The starting design is a 94-residue minibinder that lays three β-strands and part of a helix against its target, a DUF4873 domain-containing protein from Pseudonocardia. Nothing here has been measured: all structures and effects on binding are computed.

Target sequence: MSTHDTSHDDDGYRGPATLTVGDREMAVQALLDARHEPLDGRMHWFGRLTGDDLADALGHRAADAVLTTPQGRSQARVGDVDAWGRYRVSGIGTPPFGLPVVDIDD

Starting design: GKADNIRGVNLFVDGEEVYIELTRRIKKGVKKAYVIVTSNNVEKVKRVLRKYLRRRSLKLMFLKSIREEKKKTSNPELLRIMDSFEEFVLELLQ

Predicted structure:
Amino acid sequence: MSTHDTSHDDDGYRGPATLTVGDREMAVQALLDARHEPLDGRMHWFGRLTGDDLADALGHRAADAVLTTPQGRSQARVGDVDAWGRYRVSGIGTPPFGLPVVDIDD
Amino acid sequence: GKADNIRGVNLFVDGEEVYIELTRRIKKGVKKAYVIVTSNNVEKVKRVLRKYLRRRSLKLMFLKSIREEKKKTSNPELLRIMDSFEEFVLELLQ
């Protein structure tokens, strides 16, 4: 079955971002999504980061950070690297990317 | 079309922002999409919602979510946005 699930692309962000940990700024690629969590009533956002500098900066540690995209900037928690060097990133509140308005114009 | 798959339209506030949550039926269940409403996009959001608010049950669901959220909101800018959507959906219910 070669069916692609394209629903994720309509609602999230895929593209460049800057991860700031302390004084260090790192260029990353981000794949992000957001959900309204019923249990706490807050917007949650989450995803994965890749980038050449992440392993050196973070290793296997988690860190408080700021994630910046062309569309916004938000406090984040980053960590939980997998075998392919992809880091989990998450936050609560306004996502660091614009939620899409494209379907509204449709 | 996309409008036929809409199962829910709900408004909520988080922080200083008004969100509208759209719930769509898909093959594997449901999918939720979120729109941040600002003073700059209110009328654009209404035009799109007119396409999606096709059933009385969806209009009533949206109205209920607005009224419940207004009870929890004191920020007058957010209340103005919510009042605007309340008036909008009440007109659709006529």
């Amino acid at each position: 079955m070669s069916t692609h699930d394209t629903s994720h692309d309509d609602d999230g962000y895929r593209g460049p971002a800057t991860l700031t940990v302390g004084d260090r700024e790192m260029a990353v690629q981000a794949l992000l999504d957001a959900r309204h969590e019923p249990l706490d009533g807050r917007m949650h956002w989450f995803g994965r980061l890749t980038g050449d500098d992440l392993a050196d900066a973070l290793g296997h540690r988690a860190a408080d950070a700021v994630l910046t995209t062309p569309q916004g900037r938000s406090q984040a928690r980053v960590g939980d690297v997998d075998a392919w060097g992809r880091y989990r990133v998450s936050g609560i509140g306004t996502p660091p990317f614009g939620l899409p308005v494209v379907d509204i114009d449709d | 079309g996309k409008a036929d798959n809409i199962r829910g339209v709900n408004l909520f506030v988080d922080g200083e922002e008004v969100y509208i949550e759209l719930t769509r039926r898909i093959k594997k269940g449901v999918k939720k999409a979120y729109v941040i409403v600002t003073s700059n996009n209110v009328e654009k959001v209404k035009r799109v919602l007119r396409k999606y608010l096709r059933r009385r049950s969806l209009k009533l669901m949206f109205l209920k979510s607005i009224r419940e959220e207004k009870k929890k909101t004191s920020n007058p800018e957010l209340l103005r946005i919510m009042d605007s959507f309340e008036e909008f959906v009440l007109e659709l219910l006529q």

The binder's Phe12, Tyr19 and Tyr34 gather around target Met43. Nearby, binder Asp14 pairs with target Arg42, while binder Glu17, Lys31, Ile36 and Tyr52 reach the target's loops. Each step edits the current lead, the best design so far, which at first is the starting design.

Step 1 is F12S, in the first strand, where the phenylalanine rests against target His36 and Met43. The computed result is much weaker binding, and the edit is dropped. No reliable pose emerges, but serine is probably too small and polar to cover the surface that the ring covers.

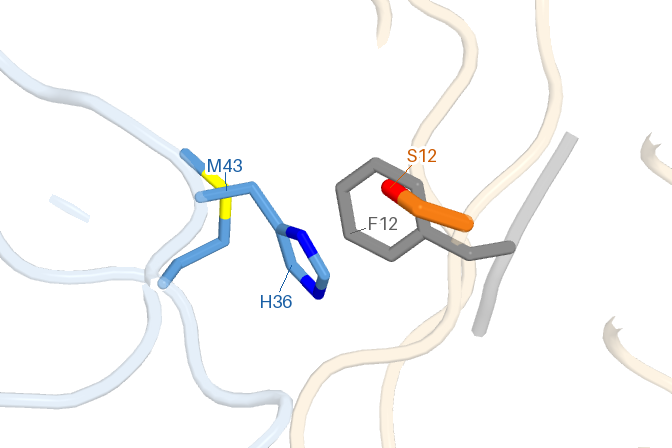
F12S beside target His36 and Met43, with the old side chain in gray, the new one in orange and target residues in blue. Throughout, dashed lines are the polar contacts of just the one model drawn; the text follows the consensus of the predictions, so the two can differ.

Step 2 is Y19T/K28V. Binder Tyr19, in the second strand, touches target Met43 and Leu99, while binder Lys28 lies in a loop with no steady partner. The predicted outcome is a large loss of binding, with no dependable pose, and neither edit is kept. Removing the aromatic ring is the likelier cause, although the two effects cannot be separated.

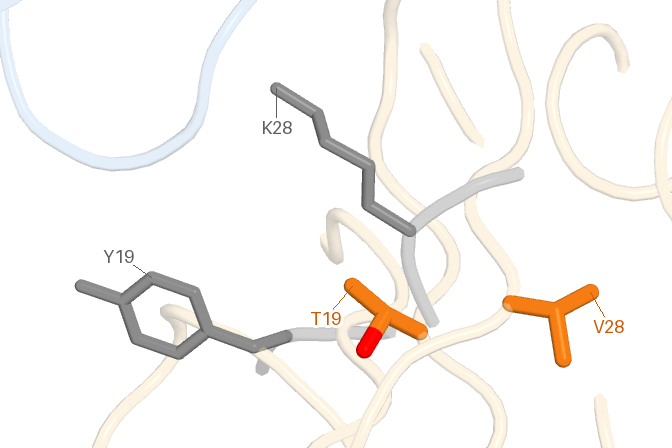
Y19T/K28V, with the old binder laid onto the new pose.

Step 3, K31M/I36P, alters the third strand. The lysine forms a salt bridge with target Asp11 and a hydrogen bond to the backbone of target Ser7; the isoleucine touches target Leu99. Relative to the current lead, the modelled interaction is weaker, and the pair is set aside. The pose is uncertain. Either the lost charge or proline's poor fit in a strand could be responsible.

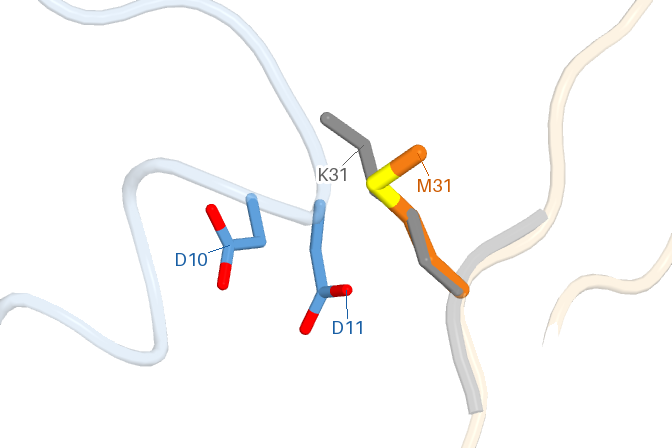
K31M near target Asp10 and Asp11, with the old binder laid onto the new pose.

Step 4, V45F, enlarges a residue of the first helix that has no steady target contact. Predicted binding is about the same, so valine stays. The new ring only grazes target Val101, apparently too lightly to matter.

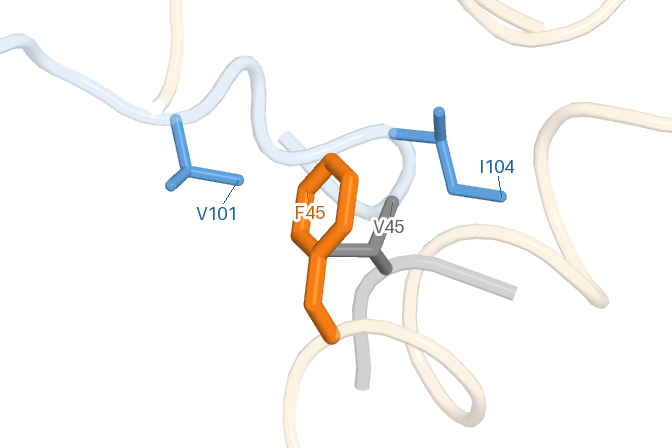
V45F with target Val101 and Ile104.

Step 5, Y19R, exchanges the ring lying on target Met43 and Leu99 for a flexible, charged chain. Binding is computed to be far weaker, and tyrosine is retained. The variant cannot be placed reliably, but a charged group is plausibly a poor partner for these two nonpolar side chains.

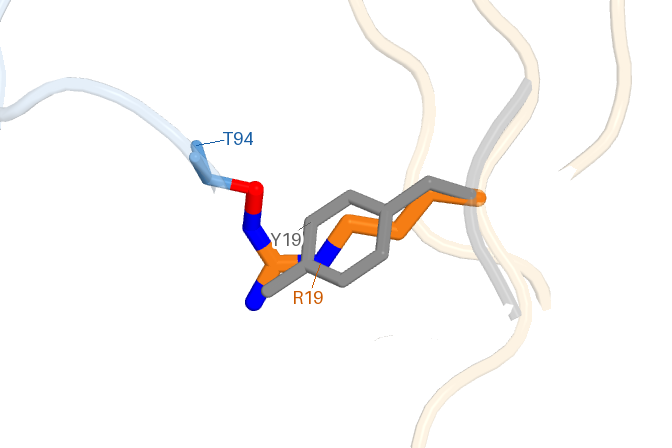
Y19R near target Thr94, with the old binder superimposed on the new pose.

Step 6, F12R, replaces the ring against target His36 and Met43 with arginine. The expected outcome is a large loss of binding, so the lead stands. No trustworthy pose is found. Since both serine and arginine fare badly, the position seems to need a flat, hydrophobic surface more than size alone.

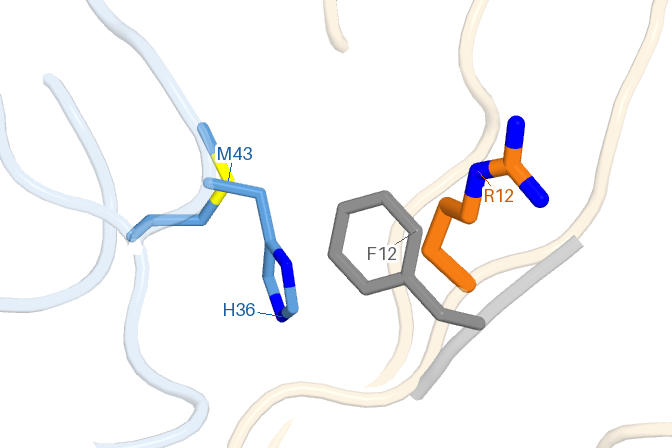
F12R with target His36 and Met43.

Step 7 is D14W. This first-strand aspartate makes a salt bridge with target Arg42 and a hydrogen bond to the backbone of target Met43. Compared with the current lead, the predicted interaction is weaker, and the edit is discarded. The new contacts are uncertain, but tryptophan has no carboxylate and presumably replaces neither polar link.

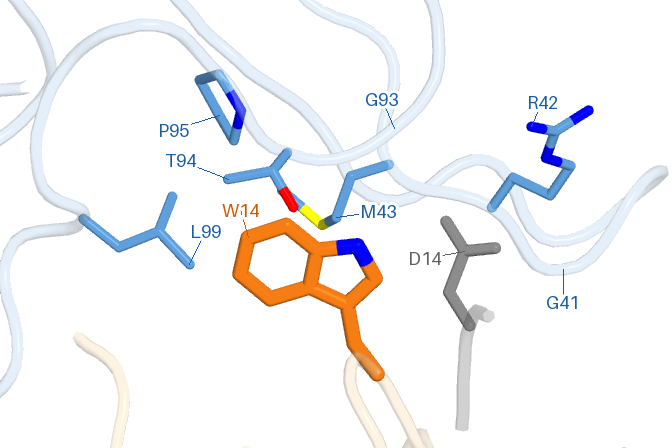
D14W among target residues including Arg42, Met43 and Thr94.

Step 8 is Y34Q, in the third strand. The tyrosine lies against target Arg35, His36 and Met43 and hydrogen-bonds to that histidine's backbone. The predicted change in binding is a large decrease, so tyrosine stays. No pose is well supported. Glutamine can form hydrogen bonds, but it probably cannot reproduce the ring's broad packing.

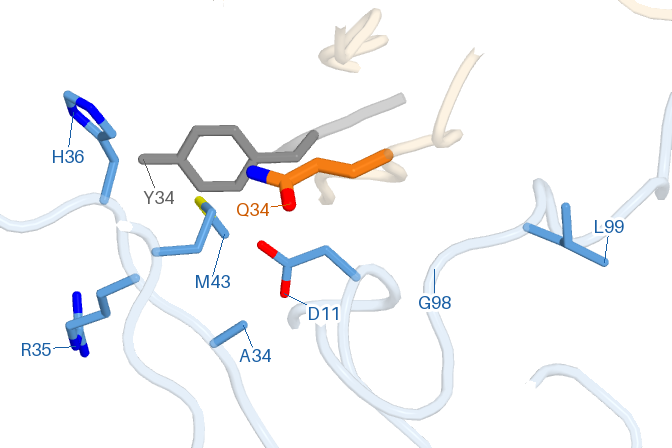
Y34Q among target residues including Arg35, His36 and Met43.

Step 9, N10K, changes a first-strand asparagine that has no lasting contact with the target. Computed binding is much weaker, with no reliable pose, and the edit is dropped. The contacts do not explain this result. A longer, charged chain might disturb binder Phe12, which should share the same face of the strand.

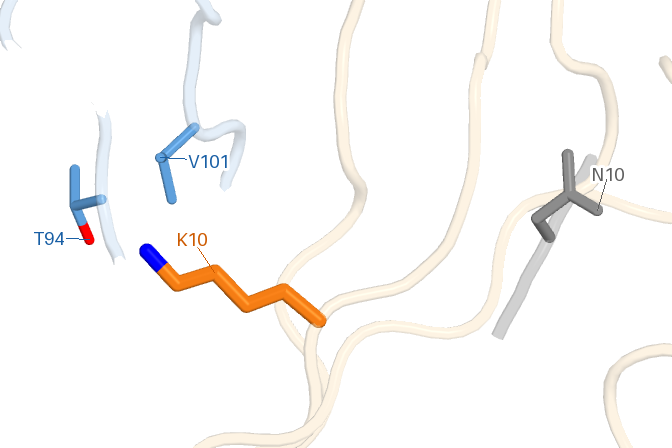
N10K with target Thr94 and Val101, the old binder overlaid on the new pose.

Step 10 is A33R, at a third-strand alanine that only brushes target Asp11. The predicted outcome is a gain in binding, and this variant becomes the current lead. The arginine forms a salt bridge with target Asp9 and lies against target Val102. Binder Lys44 also meets target Val101, and binder Tyr52 hydrogen-bonds to the backbone of target Ile104. A long, positive side chain appears to suit a site with both acidic and nonpolar neighbours.

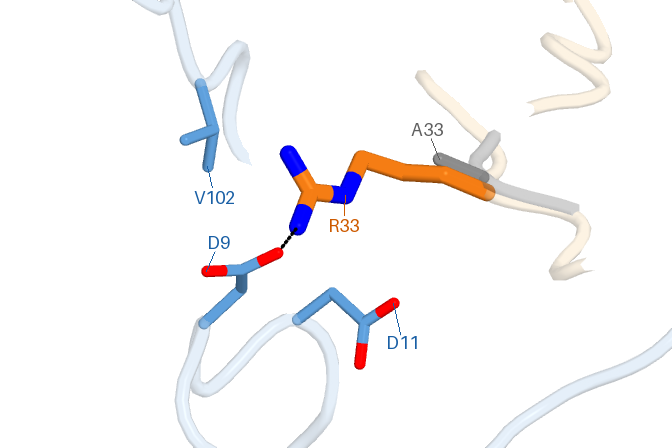
A33R with target Asp9, Asp11 and Val102.

Step 11, V35M, lengthens a third-strand residue that touches target Val101. Relative to the current lead, the modelled interaction is stronger, and the edit is carried forward. Methionine keeps that contact, while target Leu99 gains packing from binder Tyr34 and a backbone-to-backbone hydrogen bond with binder Ile36. The more flexible side chain may let the strand settle against the target loop.

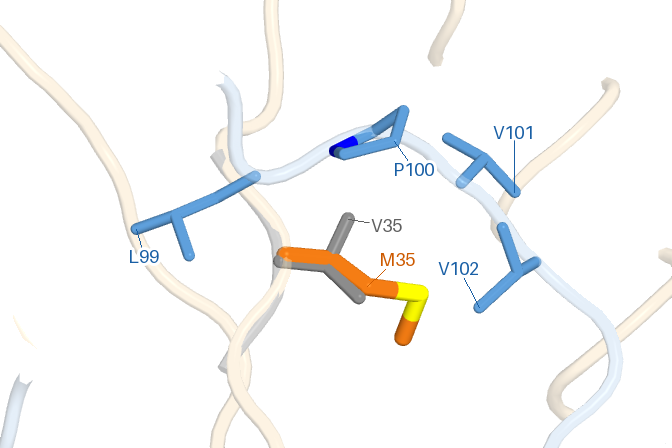
V35M with target Leu99, Pro100, Val101 and Val102.

Step 12, D14Y, replaces the aspartate that links to target Arg42 and the backbone of target Met43. Predicted binding falls sharply, and aspartate is retained. The pose shifts, with the tyrosine touching target Met43 and hydrogen-bonding to target Thr94. Binder Lys32 gains salt bridges to target Asp11 and Asp33, but binder Tyr19 leaves target Met43 and binder Tyr34 leaves target Arg35. Together with D14W, this suggests that the small, acidic residue helps hold the binder in register.

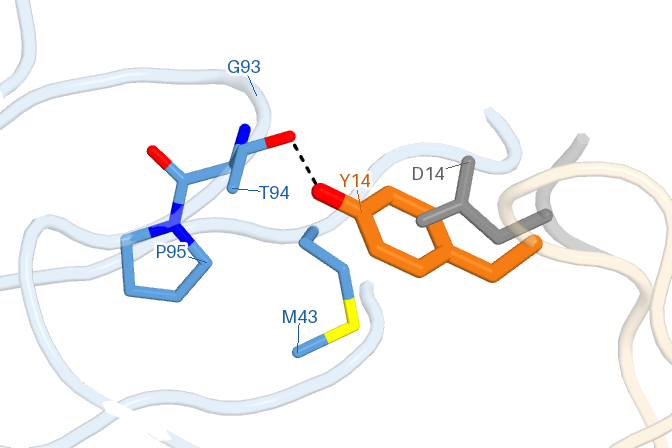
D14Y near target Met43, Gly93, Thr94 and Pro95, with the old binder laid onto the new pose.

Step 13 is R33K. In the current lead, the arginine hydrogen-bonds to the backbone of target Asp10 and touches target Val102 and Ile104. Computed binding is essentially unaltered, so arginine stays. Lysine keeps both nonpolar contacts and forms a salt bridge with target Asp11, suggesting that either long, positive side chain serves.

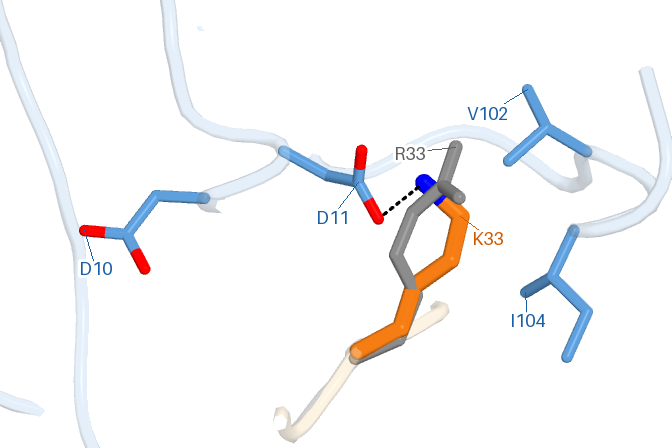
R33K with target Asp10, Asp11, Val102 and Ile104.

Step 14, E17N, changes a second-strand glutamate that touches and hydrogen-bonds to target Thr94. The modelled outcome is a gain in binding, and the edit joins the lead. Asparagine preserves the hydrogen bond. Elsewhere, binder Val48 meets target Val102, while binder Tyr52 loses a hydrogen bond to target Asp103. Keeping the link to the threonine while shedding a negative charge may help against a target with such acidic loops.

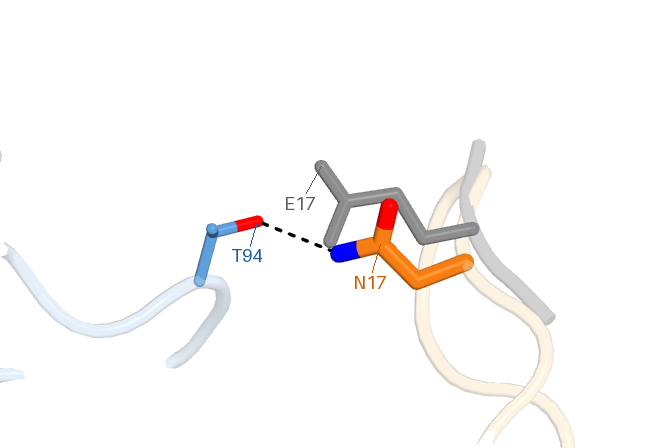
E17N with target Thr94.

Step 15, Y34V, puts a small, branched residue in place of the ring spanning target Arg35, His36 and Met43. Against the current lead, the predicted interaction is far weaker, and the edit is rejected. Valine reaches only the methionine and makes no hydrogen bond to the histidine's backbone; binder Val48 also parts from target Val102. With Y34Q, this implies that neither polarity nor hydrophobicity alone can stand in for tyrosine.

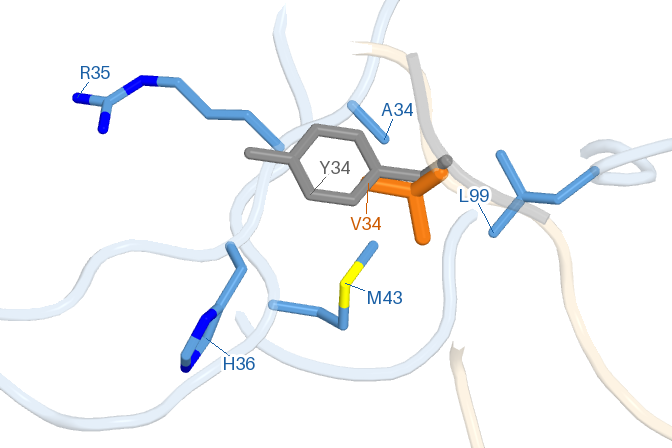
Y34V with target Ala34, Arg35, His36, Met43 and Leu99.

Step 16, I36V, shortens the isoleucine that rests on target Leu99 and shares a backbone hydrogen bond with it. The prediction shows no real change in binding, and the lead stands. Valine keeps both interactions, and binder Met35 additionally reaches target Val102. Isoleucine's extra carbon seems to contribute little.

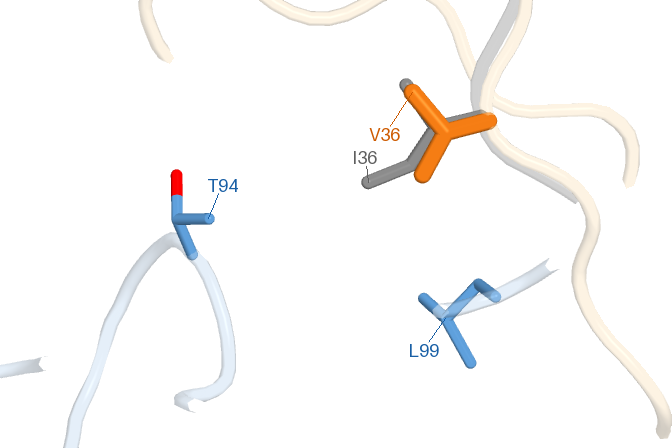
I36V with target Thr94 and Leu99.

Step 17 is K31F, at a lysine that now hydrogen-bonds to the backbone of target Asp9. Binding is computed to be much weaker, so lysine stays. Phenylalanine finds no steady partner, and the backbone bond between binder Ile36 and target Leu99 disappears. This acidic loop probably prefers a polar, positive neighbour, which would also fit the result for K31M/I36P.

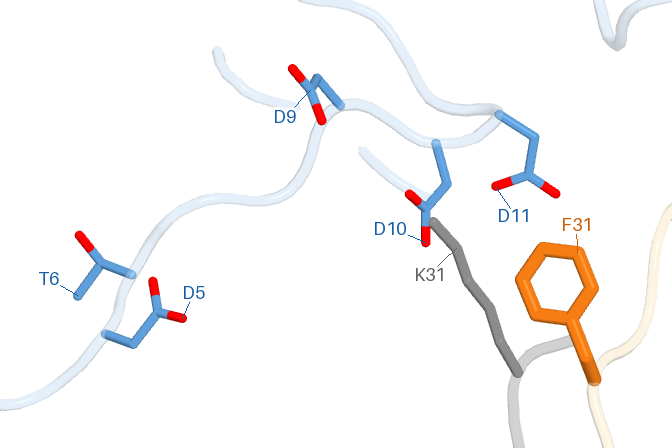
K31F with target Asp5, Thr6, Asp9, Asp10 and Asp11.

Step 18 is G1S/I36Q. The glycine at the binder's N-terminus has no steady contact, while the isoleucine meets target Leu99 through both side chain and backbone. The predicted outcome is a gain in binding, and both edits are kept. Serine just brushes target Asp105, and glutamine keeps the backbone bond while giving up the packing. Target Val102 gains a contact from binder Met35 and a hydrogen bond to its backbone from binder Tyr52. A closer fit along this loop may explain the gain, but neither edit can be credited alone.

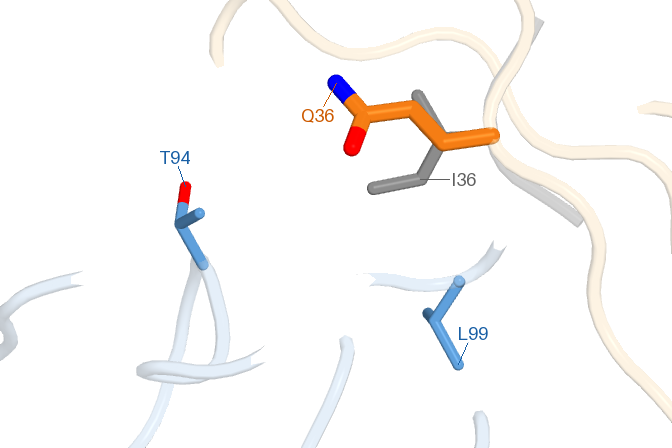
I36Q with target Thr94 and Leu99.

The best design of the series carries G1S/E17N/A33R/V35M/I36Q. It is predicted to bind far better than the starting design, and its interface is modelled with confidence.

Final design: SKADNIRGVNLFVDGENVYIELTRRIKKGVKKRYMQVTSNNVEKVKRVLRKYLRRRSLKLMFLKSIREEKKKTSNPELLRIMDSFEEFVLELLQ

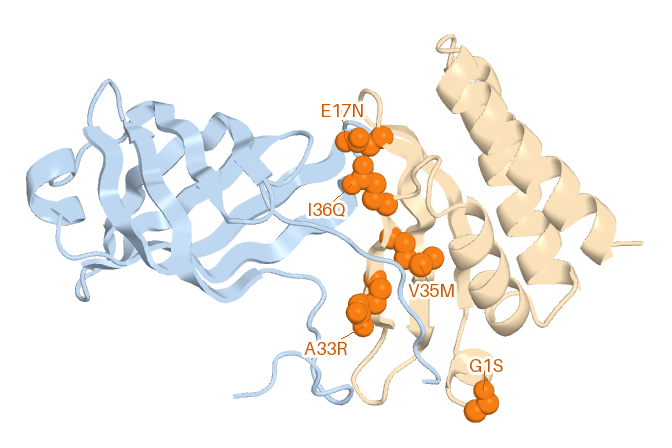
The whole final complex, with the target in pale blue, the binder in pale orange and side chains that differ from the start as orange spheres.

Against this target, the predictions favor an aromatic cluster of binder Phe12, Tyr19 and Tyr34 over target His36, Met43 and Leu99. Beside it, they favor a small, acidic residue at binder position 14 to pair with target Arg42, and a neutral hydrogen-bonding residue, asparagine, at binder position 17 facing target Thr94.

Along the target's loops, they favor arginine or lysine at binder position 33, within reach of target Asp9 to Asp11, and methionine at binder position 35 against target Val101 and Val102. Binder position 36 appears to depend mainly on its backbone bond to target Leu99, which isoleucine, valine and glutamine all support. The binder's first helix completes the interface: its Lys44, Val48 and Tyr52 line the target from Val101 to Ile104, and its Lys51 pairs with target Asp103.

The predictions argue against trading the binder's three central rings for small or charged residues, placing a bulky aromatic at its position 14 and, less certainly, putting proline in its third strand. They also favor leaving binder Asn10 and Lys31 in place, even though neither is a steady contact in the final complex.